Target, the omega subunit of DNA-directed RNA polymerase from an unclassified Sulfurovum: MLKTEQLTAMALERVSHDRYLLAKAVGIRAKELADGARPYVKADPKLYKFVDIALAEIAEGKIEIIFER

Starting antibody Fv: VH: EVQLLESGGGVVQPGGSLRLSCAASGFDFSFADMNWVRQAPGRGLEWVSAIDPFDGSTYYADSVKGRFTISRDNSKNTLYLQMNSLRAEDTAVYYCAKNKPVLLAGETHEIMKYWGQGTLVTVSS VL: DIVMTQSPLSLPVTPGEPASISCRSSQSLLKSDGVNALDWYLQKPGQSPQLLIYLASNRLSGVPDRFSGSGSGTDFTLKISRVEAEDVGVYYCMQSLQFPYTFGQGTRLEIK

Folding the sequences together gives this model.
Amino acid sequence: MLKTEQLTAMALERVSHDRYLLAKAVGIRAKELADGARPYVKADPKLYKFVDIALAEIAEGKIEIIFER
Amino acid sequence: EVQLLESGGGVVQPGGSLRLSCAASGFDFSFADMNWVRQAPGRGLEWVSAIDPFDGSTYYADSVKGRFTISRDNSKNTLYLQMNSLRAEDTAVYYCAKNKPVLLAGETHEIMKYWGQGTLVTVSS
Amino acid sequence: DIVMTQSPLSLPVTPGEPASISCRSSQSLLKSDGVNALDWYLQKPGQSPQLLIYLASNRLSGVPDRFSGSGSGTDFTLKISRVEAEDVGVYYCMQSLQFPYTFGQGTRLEIK
């Protein structure tokens, strides 16, 4: 898995550089992962924090973030 | 680009068997929720089966339980549907479909976003 | 199984006029986060089904804004504000709350 700085840059591109939306999405997804949800990237929870796994999922486009409309 | 290509359809007699394949590309197949959906000629859509990529759990419509088996081969990026004891009512176009996880409101939801072109199965005596 | 019921089953429409399709489920599709597990598909003649509206009210990217979805719980509506010739086809609602996933019977939209 890439370093957090690289994943953050990629993830920001996915959310049109909306840092508050990204932080919200990462928080929600990290809670799901902590509650036992399956990851959409190859990442061992013993090796990576849930927020970093969530960030990778978003950065790699594995989960699409939808703003309320 | 997500691409799904079904194959293996054809004409078969009642009681016969066929195996459908869905070749997948443009995504990490090993993490994808996959479905089979069918449509009898001139009829509506019927969801047939799904397979969970994480724990391998399989799900079936009651109309096909015990006769159809969904499976996947991650090394070949291919989804399968083994159809046994085929009946006339199984005549349909069979579609392969992939879910997309979407984070909205308070959780991640699955939507059946990507569909193949379908493959025709005809069960005729 | 959750039963999905659409009405009308046939919908002839004059071009430029609005259209409305109803979908009702035999049990609530509302999830714990307030989202409804109800999707709308269009199958144009000779084509595979395509997702239009997901989770009751969200338009898929590339779907024209004349399409809108609404409703919650057991009653859902797809509206087309001004029907165009390219909107012809069969519309299906589907619930994705629980397996087996189930579709409505379909609504055939035609130009009259």
């Amino acid at each position: 898995m890439l370093k957090t700085e690289q994943l953050t840059a990629m993830a920001l591109e996915r959310v049109s550089h909306d840092r508050y939306l990204l932080a919200k999405a990462v928080g929600i997804r990290a809670k799901e992962l902590a509650d036992g949800a399956r990851p959409y990237v190859k990442a061992d929870p013993k090796l990576y924090k849930f927020v970093d796994i969530a960030l990778a999922e978003i950065a790699e486009g594995k989960i699409e973030i939808i703003f309320e409309r | 680009e997500v691409q799904l290509l079904e194959s293996g359809g054809g004409v078969v007699q009642p009681g016969g068997s066929l195996r459908l394949s869905c070749a997948a590309s443009g995504f990490d197949f090993s993490f994808a929720d996959m479905n089979w959906v069918r449509q009898a000629p001139g009829r509506g859509l019927e969801w047939v089966s799904a397979i969970d990529p994480f724990d391998g759990s399989t799900y079936y419509a009651d109309s096909v339980k015990g006769r159809f088996t969904i499976s996947r081969d991650n090394s070949k990026n291919t989804l399968y549907l083994q159809m046994n004891s085929l009946r006339a009512e199984d005549t349909a176009v069979y579609y392969c479909a992939k879910n997309k996880p979407v984070l909205l409101a308070g959780e991640t939801h699955e939507i059946m976003k990507y569909w193949g072109q379908g493959t025709l199965v005809t069960v005729s005596s | 199984d959750i039963v999905m019921t659409q009405s009308p089953l046939s919908l002839p429409v004059t071009p430029g006029e609005p259209a409305s399709i109803s979908c009702r489920s035999s049990q609530s599709l509302l999830k714990s986060d307030g989202v409804n597990a109800l999707d709308w598909y269009l199958q144009k003649p000779g084509q595979s089904p395509q997702l239009l509206i997901y989770l009751a009210s969200n338009r898929l990217s590339g779907v024209p804004d004349r399409f809108s979805g609404s409703g919650s719980g057991t009653d859902f509506t797809l509206k087309i504000s001004r029907v165009e010739a390219e909107d012809v086809g069969v519309y299906y609602c589907m619930q994705s709350l629980q397996f087996p996933y189930t579709f409505g019977q379909g609504t055939r939209l035609e130009i009259k």

The site combines a target helix (Ala25, Ile28, Arg29, Glu32), a loop from Arg38 to Lys42, and a stretch from Gly61 to Glu68 that includes a short strand. CDR-H3 pairs with that strand and reaches the helix, while CDR-H1 and CDR-H2 meet the loop. Numbering is sequential along each chain, and antibody residues are marked VH or VL.

Nothing here is measured: the structures and the effects on binding all come from a prediction model. Each mutant is compared with the baseline, the best design up to that point.

## VH Ala105 to Met

VH Ala105, in CDR-H3, only grazes target Ile28. The Met mutant shows poorer predicted binding. The longer side chain brushes Ile28 and Phe67 without settling against either, so it probably adds bulk with little burial in return.

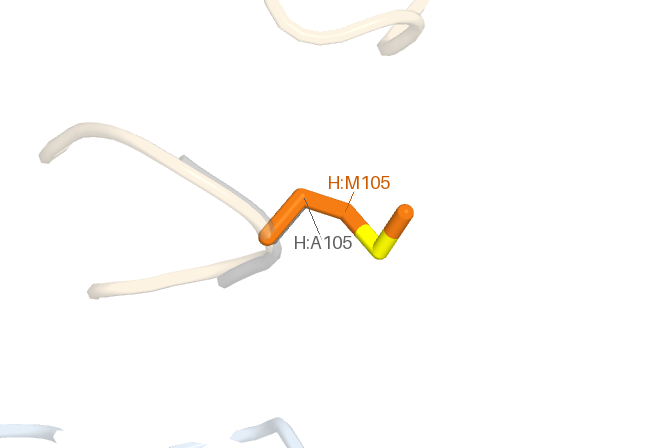
VH Ala105 to Met, with the old side chain gray and the new one orange; target residues, blue in these close-ups, are too distant to be drawn here. Dashes in these pictures mark polar contacts in a single prediction; the text counts only contacts that most of the models share.

## VH Thr108 to Glu

VH Thr108, also in CDR-H3, hydrogen-bonds to Glu32 on the target helix through both backbone and side chain. Glu here, compared with the baseline, is predicted to reduce affinity sharply. The model cannot place the mutant reliably, so there are no new contacts to read. Replacing a hydroxyl donor with a carboxylate beside Glu32 plausibly turns attraction into repulsion.

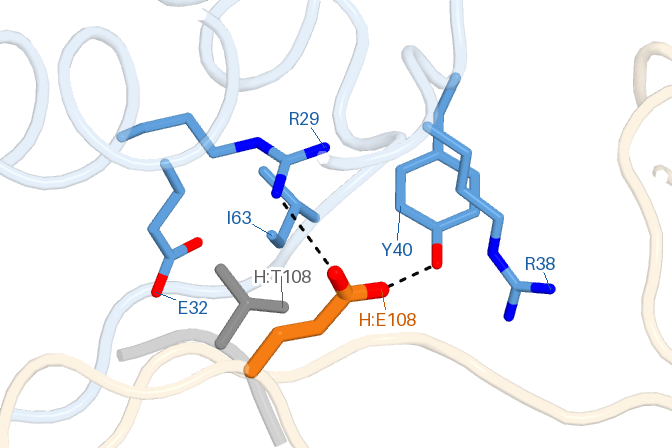
VH Thr108 to Glu, with target Arg29, Glu32, Arg38, Tyr40 and Ile63.

## VH Leu103 to Phe

VH Leu103 nestles among target Ala25, Ile28, Arg29 and Ile65, while its backbone hydrogen-bonds to those of Glu64 and Ile66. If you put Phe here, predicted binding goes down steeply. No trustworthy pose emerges. I suspect the ring is too large for the space between helix and strand, and that accommodating it would strain the backbone pairing.

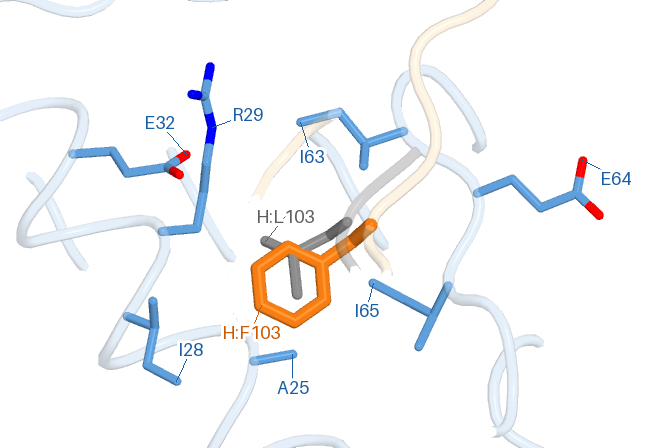
VH Leu103 to Phe, with target Ala25, Ile28, Arg29, Glu32 and Ile63 through Ile65.

## VH Glu110 to Tyr

VH Glu110, in CDR-H3, forms a salt bridge with target Arg38 and a hydrogen bond with Tyr40. The Tyr mutant shows weaker modelled binding. It keeps the bond to Tyr40, and VH Phe54 gains contact with that residue. But the salt bridge goes, and VH Asp33 and VH Pro53 lose Arg38 too, suggesting that the acid helps position this arginine for its other partners.

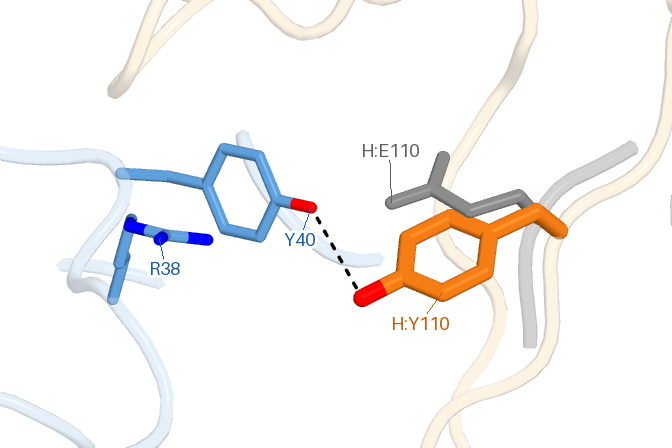
VH Glu110 to Tyr, with target Arg38 and Tyr40.

## VH Glu107 to Arg

VH Glu107 lies in CDR-H3, in marginal contact with target Ile28 and Glu32. Arg in its place is predicted to reduce affinity relative to the baseline. It skims the same residues and makes no salt bridge with Glu32, despite the complementary charge. The contacts do not explain the loss.

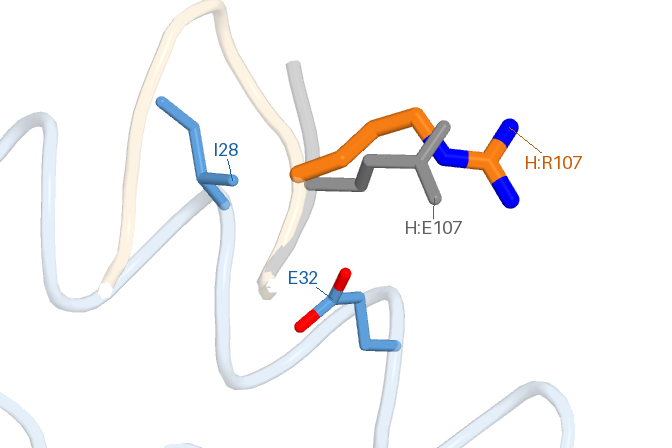
VH Glu107 to Arg, with target Ile28 and Glu32.

## VH Phe31 to Tyr

VH Phe31, in CDR-H1, lies against target Tyr40, Val41 and Lys42. If you make it Tyr, predicted binding stays about where it is. The ring covers the same residues, and the hydroxyl seems to be tolerated without contributing. The baseline keeps Phe.

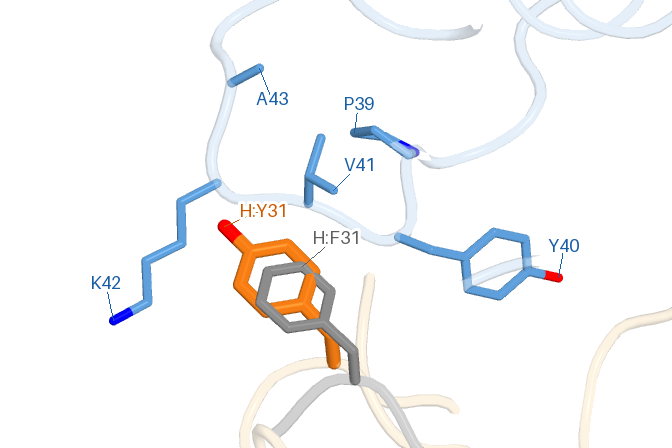
VH Phe31 to Tyr, with target Pro39 through Ala43.

## VH Glu107 to Gln

We return to VH Glu107 and its glancing contact with target Ile28 and Glu32. The Gln mutant shows better predicted binding and becomes the baseline. Its own contacts remain slight, though VH Phe31 now also reaches Pro39. Removing a negative charge near Glu32 may help, but Arg removes it too and fares worse, so the preference may be for a neutral side chain of modest size.

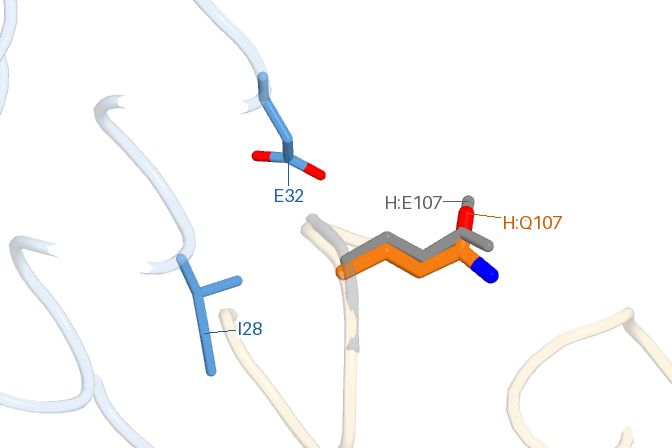
VH Glu107 to Gln, with target Ile28 and Glu32.

## VH Phe31 to Arg

In this baseline, VH Phe31 covers target Pro39 through Lys42, and its backbone hydrogen-bonds to Arg38. The mutation to Arg is predicted to reduce affinity. Arg still lies along Tyr40, Val41 and Lys42, but trades the Arg38 bond and the Pro39 packing for a hydrogen bond to the Pro39 backbone. A flexible cation is probably a poor substitute for a flat ring on a loop that is already basic.

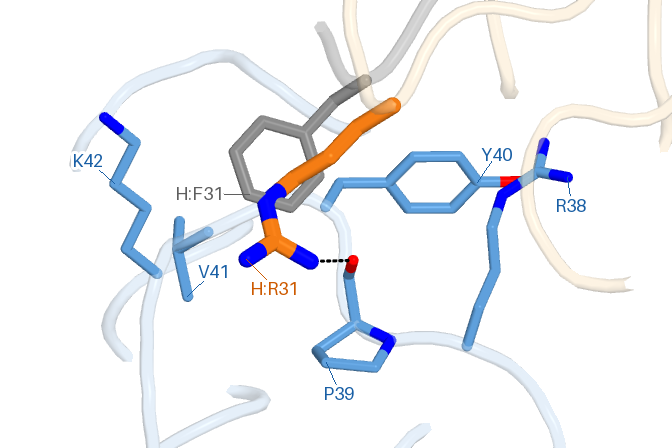
VH Phe31 to Arg, with target Arg38 through Lys42.

## VH Phe31 to Ile

The same VH Phe31 ring, spread across target Pro39 to Lys42, now becomes Ile. With this mutation, computed binding goes down. The backbone bond to Arg38 survives, but packing shrinks to Tyr40 alone. Hydrophobicity is apparently not enough, and the results with Tyr, Arg and Ile together point to a need for a broad aromatic face.

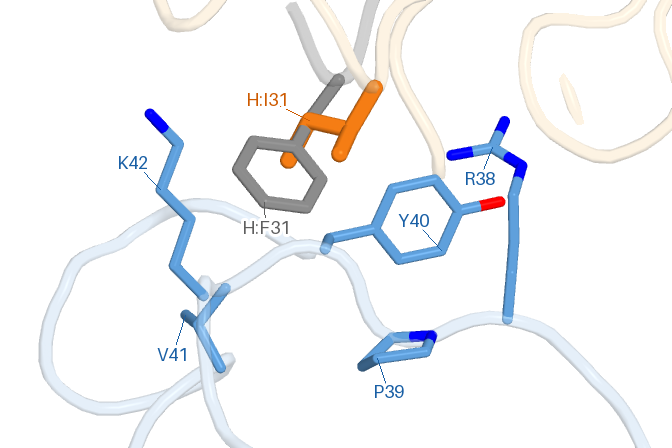
VH Phe31 to Ile, with target Arg38 through Lys42.

## VH Thr108 to Asn

VH Thr108 still holds target Glu32 by backbone and side chain. The Asn mutant shows much poorer predicted binding. As with Glu, no dependable pose is found. Asn is neutral and can donate hydrogen bonds, so repulsion cannot account for both results; the position more likely depends on threonine's compact shape and the placement of its hydroxyl.

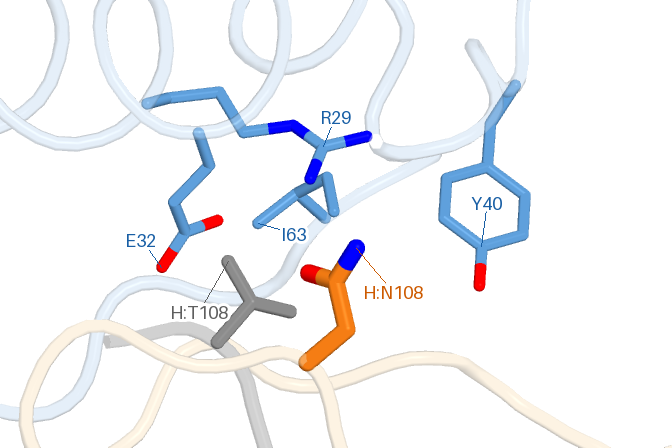
VH Thr108 to Asn, with target Arg29, Glu32, Tyr40 and Ile63.

## VH Phe54 to Leu

VH Phe54, in CDR-H2, rests on target Arg38 in the current baseline. Leu is predicted to roughly preserve affinity. It rests on Arg38 as well, which suggests that nonpolar cover matters more here than aromaticity. The baseline is unchanged.

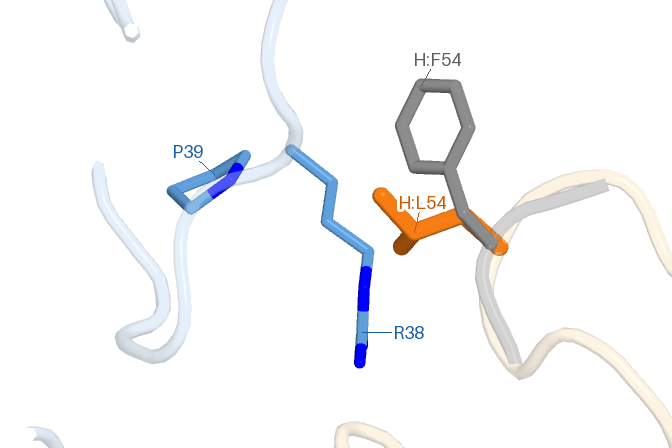
VH Phe54 to Leu, with target Arg38 and Pro39.

## VH Val102 to Arg

VH Val102, in the strand-pairing segment of CDR-H3, sits against target Ile66. If you change it to Arg, predicted binding falls a long way. Arg keeps Ile66, packs against Glu64 and even forms a salt bridge with it. However, VL Tyr54 loses its contact with Ile66, and VH Phe31 loses Pro39. The long side chain probably disturbs how the Fv seats, at a cost the ion pair cannot repay.

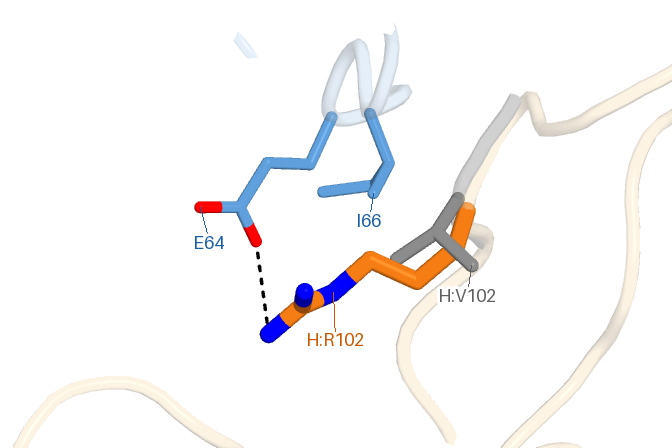
VH Val102 to Arg, with target Glu64 and Ile66.

## VH Ala32 to Trp

VH Ala32, in CDR-H1, has no persistent contact with the target. The Trp mutant shows poorer modelled binding. The indole reaches target Tyr40 and Lys62, but neighbouring VH Phe31 loses both its backbone bond to Arg38 and its packing on Pro39. The new bulk seems to displace contacts worth more than those it adds.

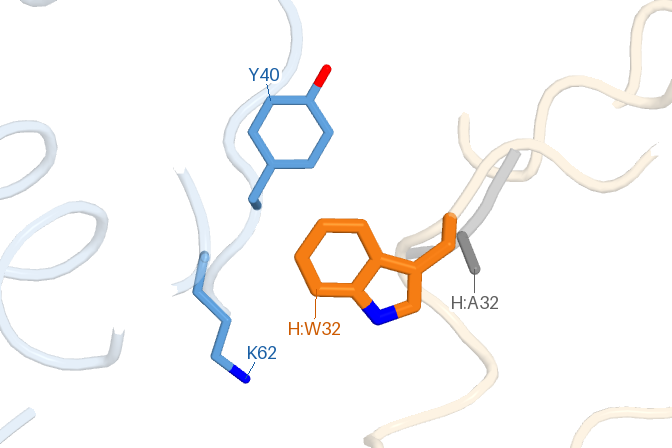
VH Ala32 to Trp, with target Tyr40 and Lys62.

## VL Tyr54 to Phe

VL Tyr54 is a framework residue that leans on target Ile66. Phe, compared with the baseline, is predicted to enhance affinity, and the mutation is carried forward. The ring keeps its contact with Ile66. Shedding the hydroxyl may suit this nonpolar patch, though the contacts alone do not show why.

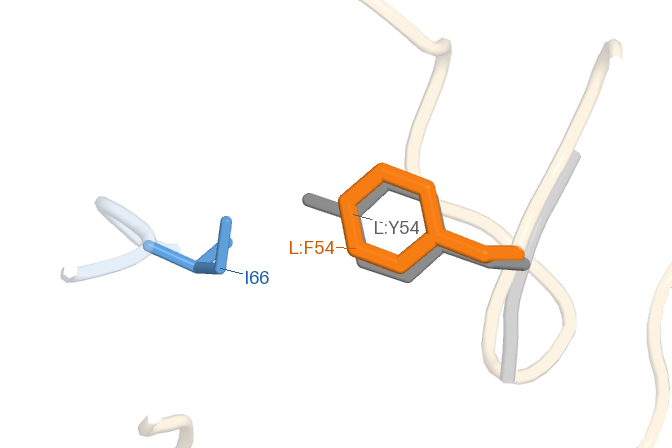
VL Tyr54 to Phe, with target Ile66.

## VH Lys100 to Arg

VH Lys100, in CDR-H3, hydrogen-bonds to the backbone of target Gly61. If you substitute Arg, predicted binding stays essentially put. Arg keeps that bond and adds a salt bridge to Glu64, perhaps of little value because VH Lys113 already pairs with that acid. The baseline keeps Lys.

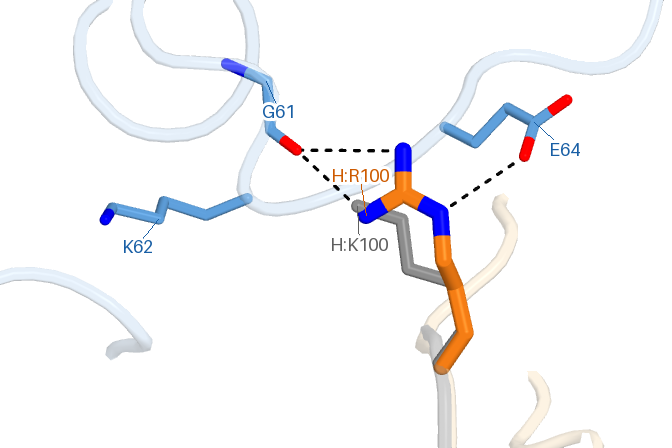
VH Lys100 to Arg, with target Gly61, Lys62 and Glu64.

## What the target wants

The best design carries VH Glu107 to Gln and VL Tyr54 to Phe: VH: EVQLLESGGGVVQPGGSLRLSCAASGFDFSFADMNWVRQAPGRGLEWVSAIDPFDGSTYYADSVKGRFTISRDNSKNTLYLQMNSLRAEDTAVYYCAKNKPVLLAGQTHEIMKYWGQGTLVTVSS VL: DIVMTQSPLSLPVTPGEPASISCRSSQSLLKSDGVNALDWYLQKPGQSPQLLIFLASNRLSGVPDRFSGSGSGTDFTLKISRVEAEDVGVYYCMQSLQFPYTFGQGTRLEIK

It is predicted to bind far better than the start, although the modelled interface is only moderately confident.

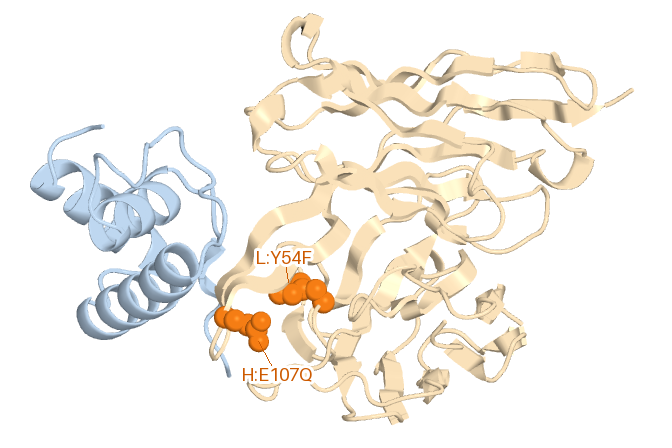
The final complex, with the target pale blue, the binder pale orange and the side chains that differ from the start as orange spheres.

The predictions favor an interface built on CDR-H3, with VH Pro101 and VH Leu103 pairing their backbones with the target strand. They favor Leu at VH 103 between helix and strand, Thr at VH 108 against Glu32, and nonpolar cover for Ile66 from VH Val102, VH Leu104 and VL Phe54. At the margin, neutral Gln at VH 107 does better than either charged residue tried.

On the target's Arg38 to Lys42 loop, the model prefers an aromatic ring at VH 31 and accepts Phe or Leu at VH 54. VH Asp33 supplies a salt bridge to Arg38. Glu is preferred to Tyr at VH 110, although in the final model it retains only its hydrogen bond to Tyr40. Either Lys or Arg serves at VH 100, by the Gly61 backbone.

The predictions argue most strongly against replacing VH Thr108 or enlarging VH Val102 or VH Leu103, and also against added bulk at VH 32 and VH 105. A new contact, even a salt bridge, tends not to pay if it unsettles those already there.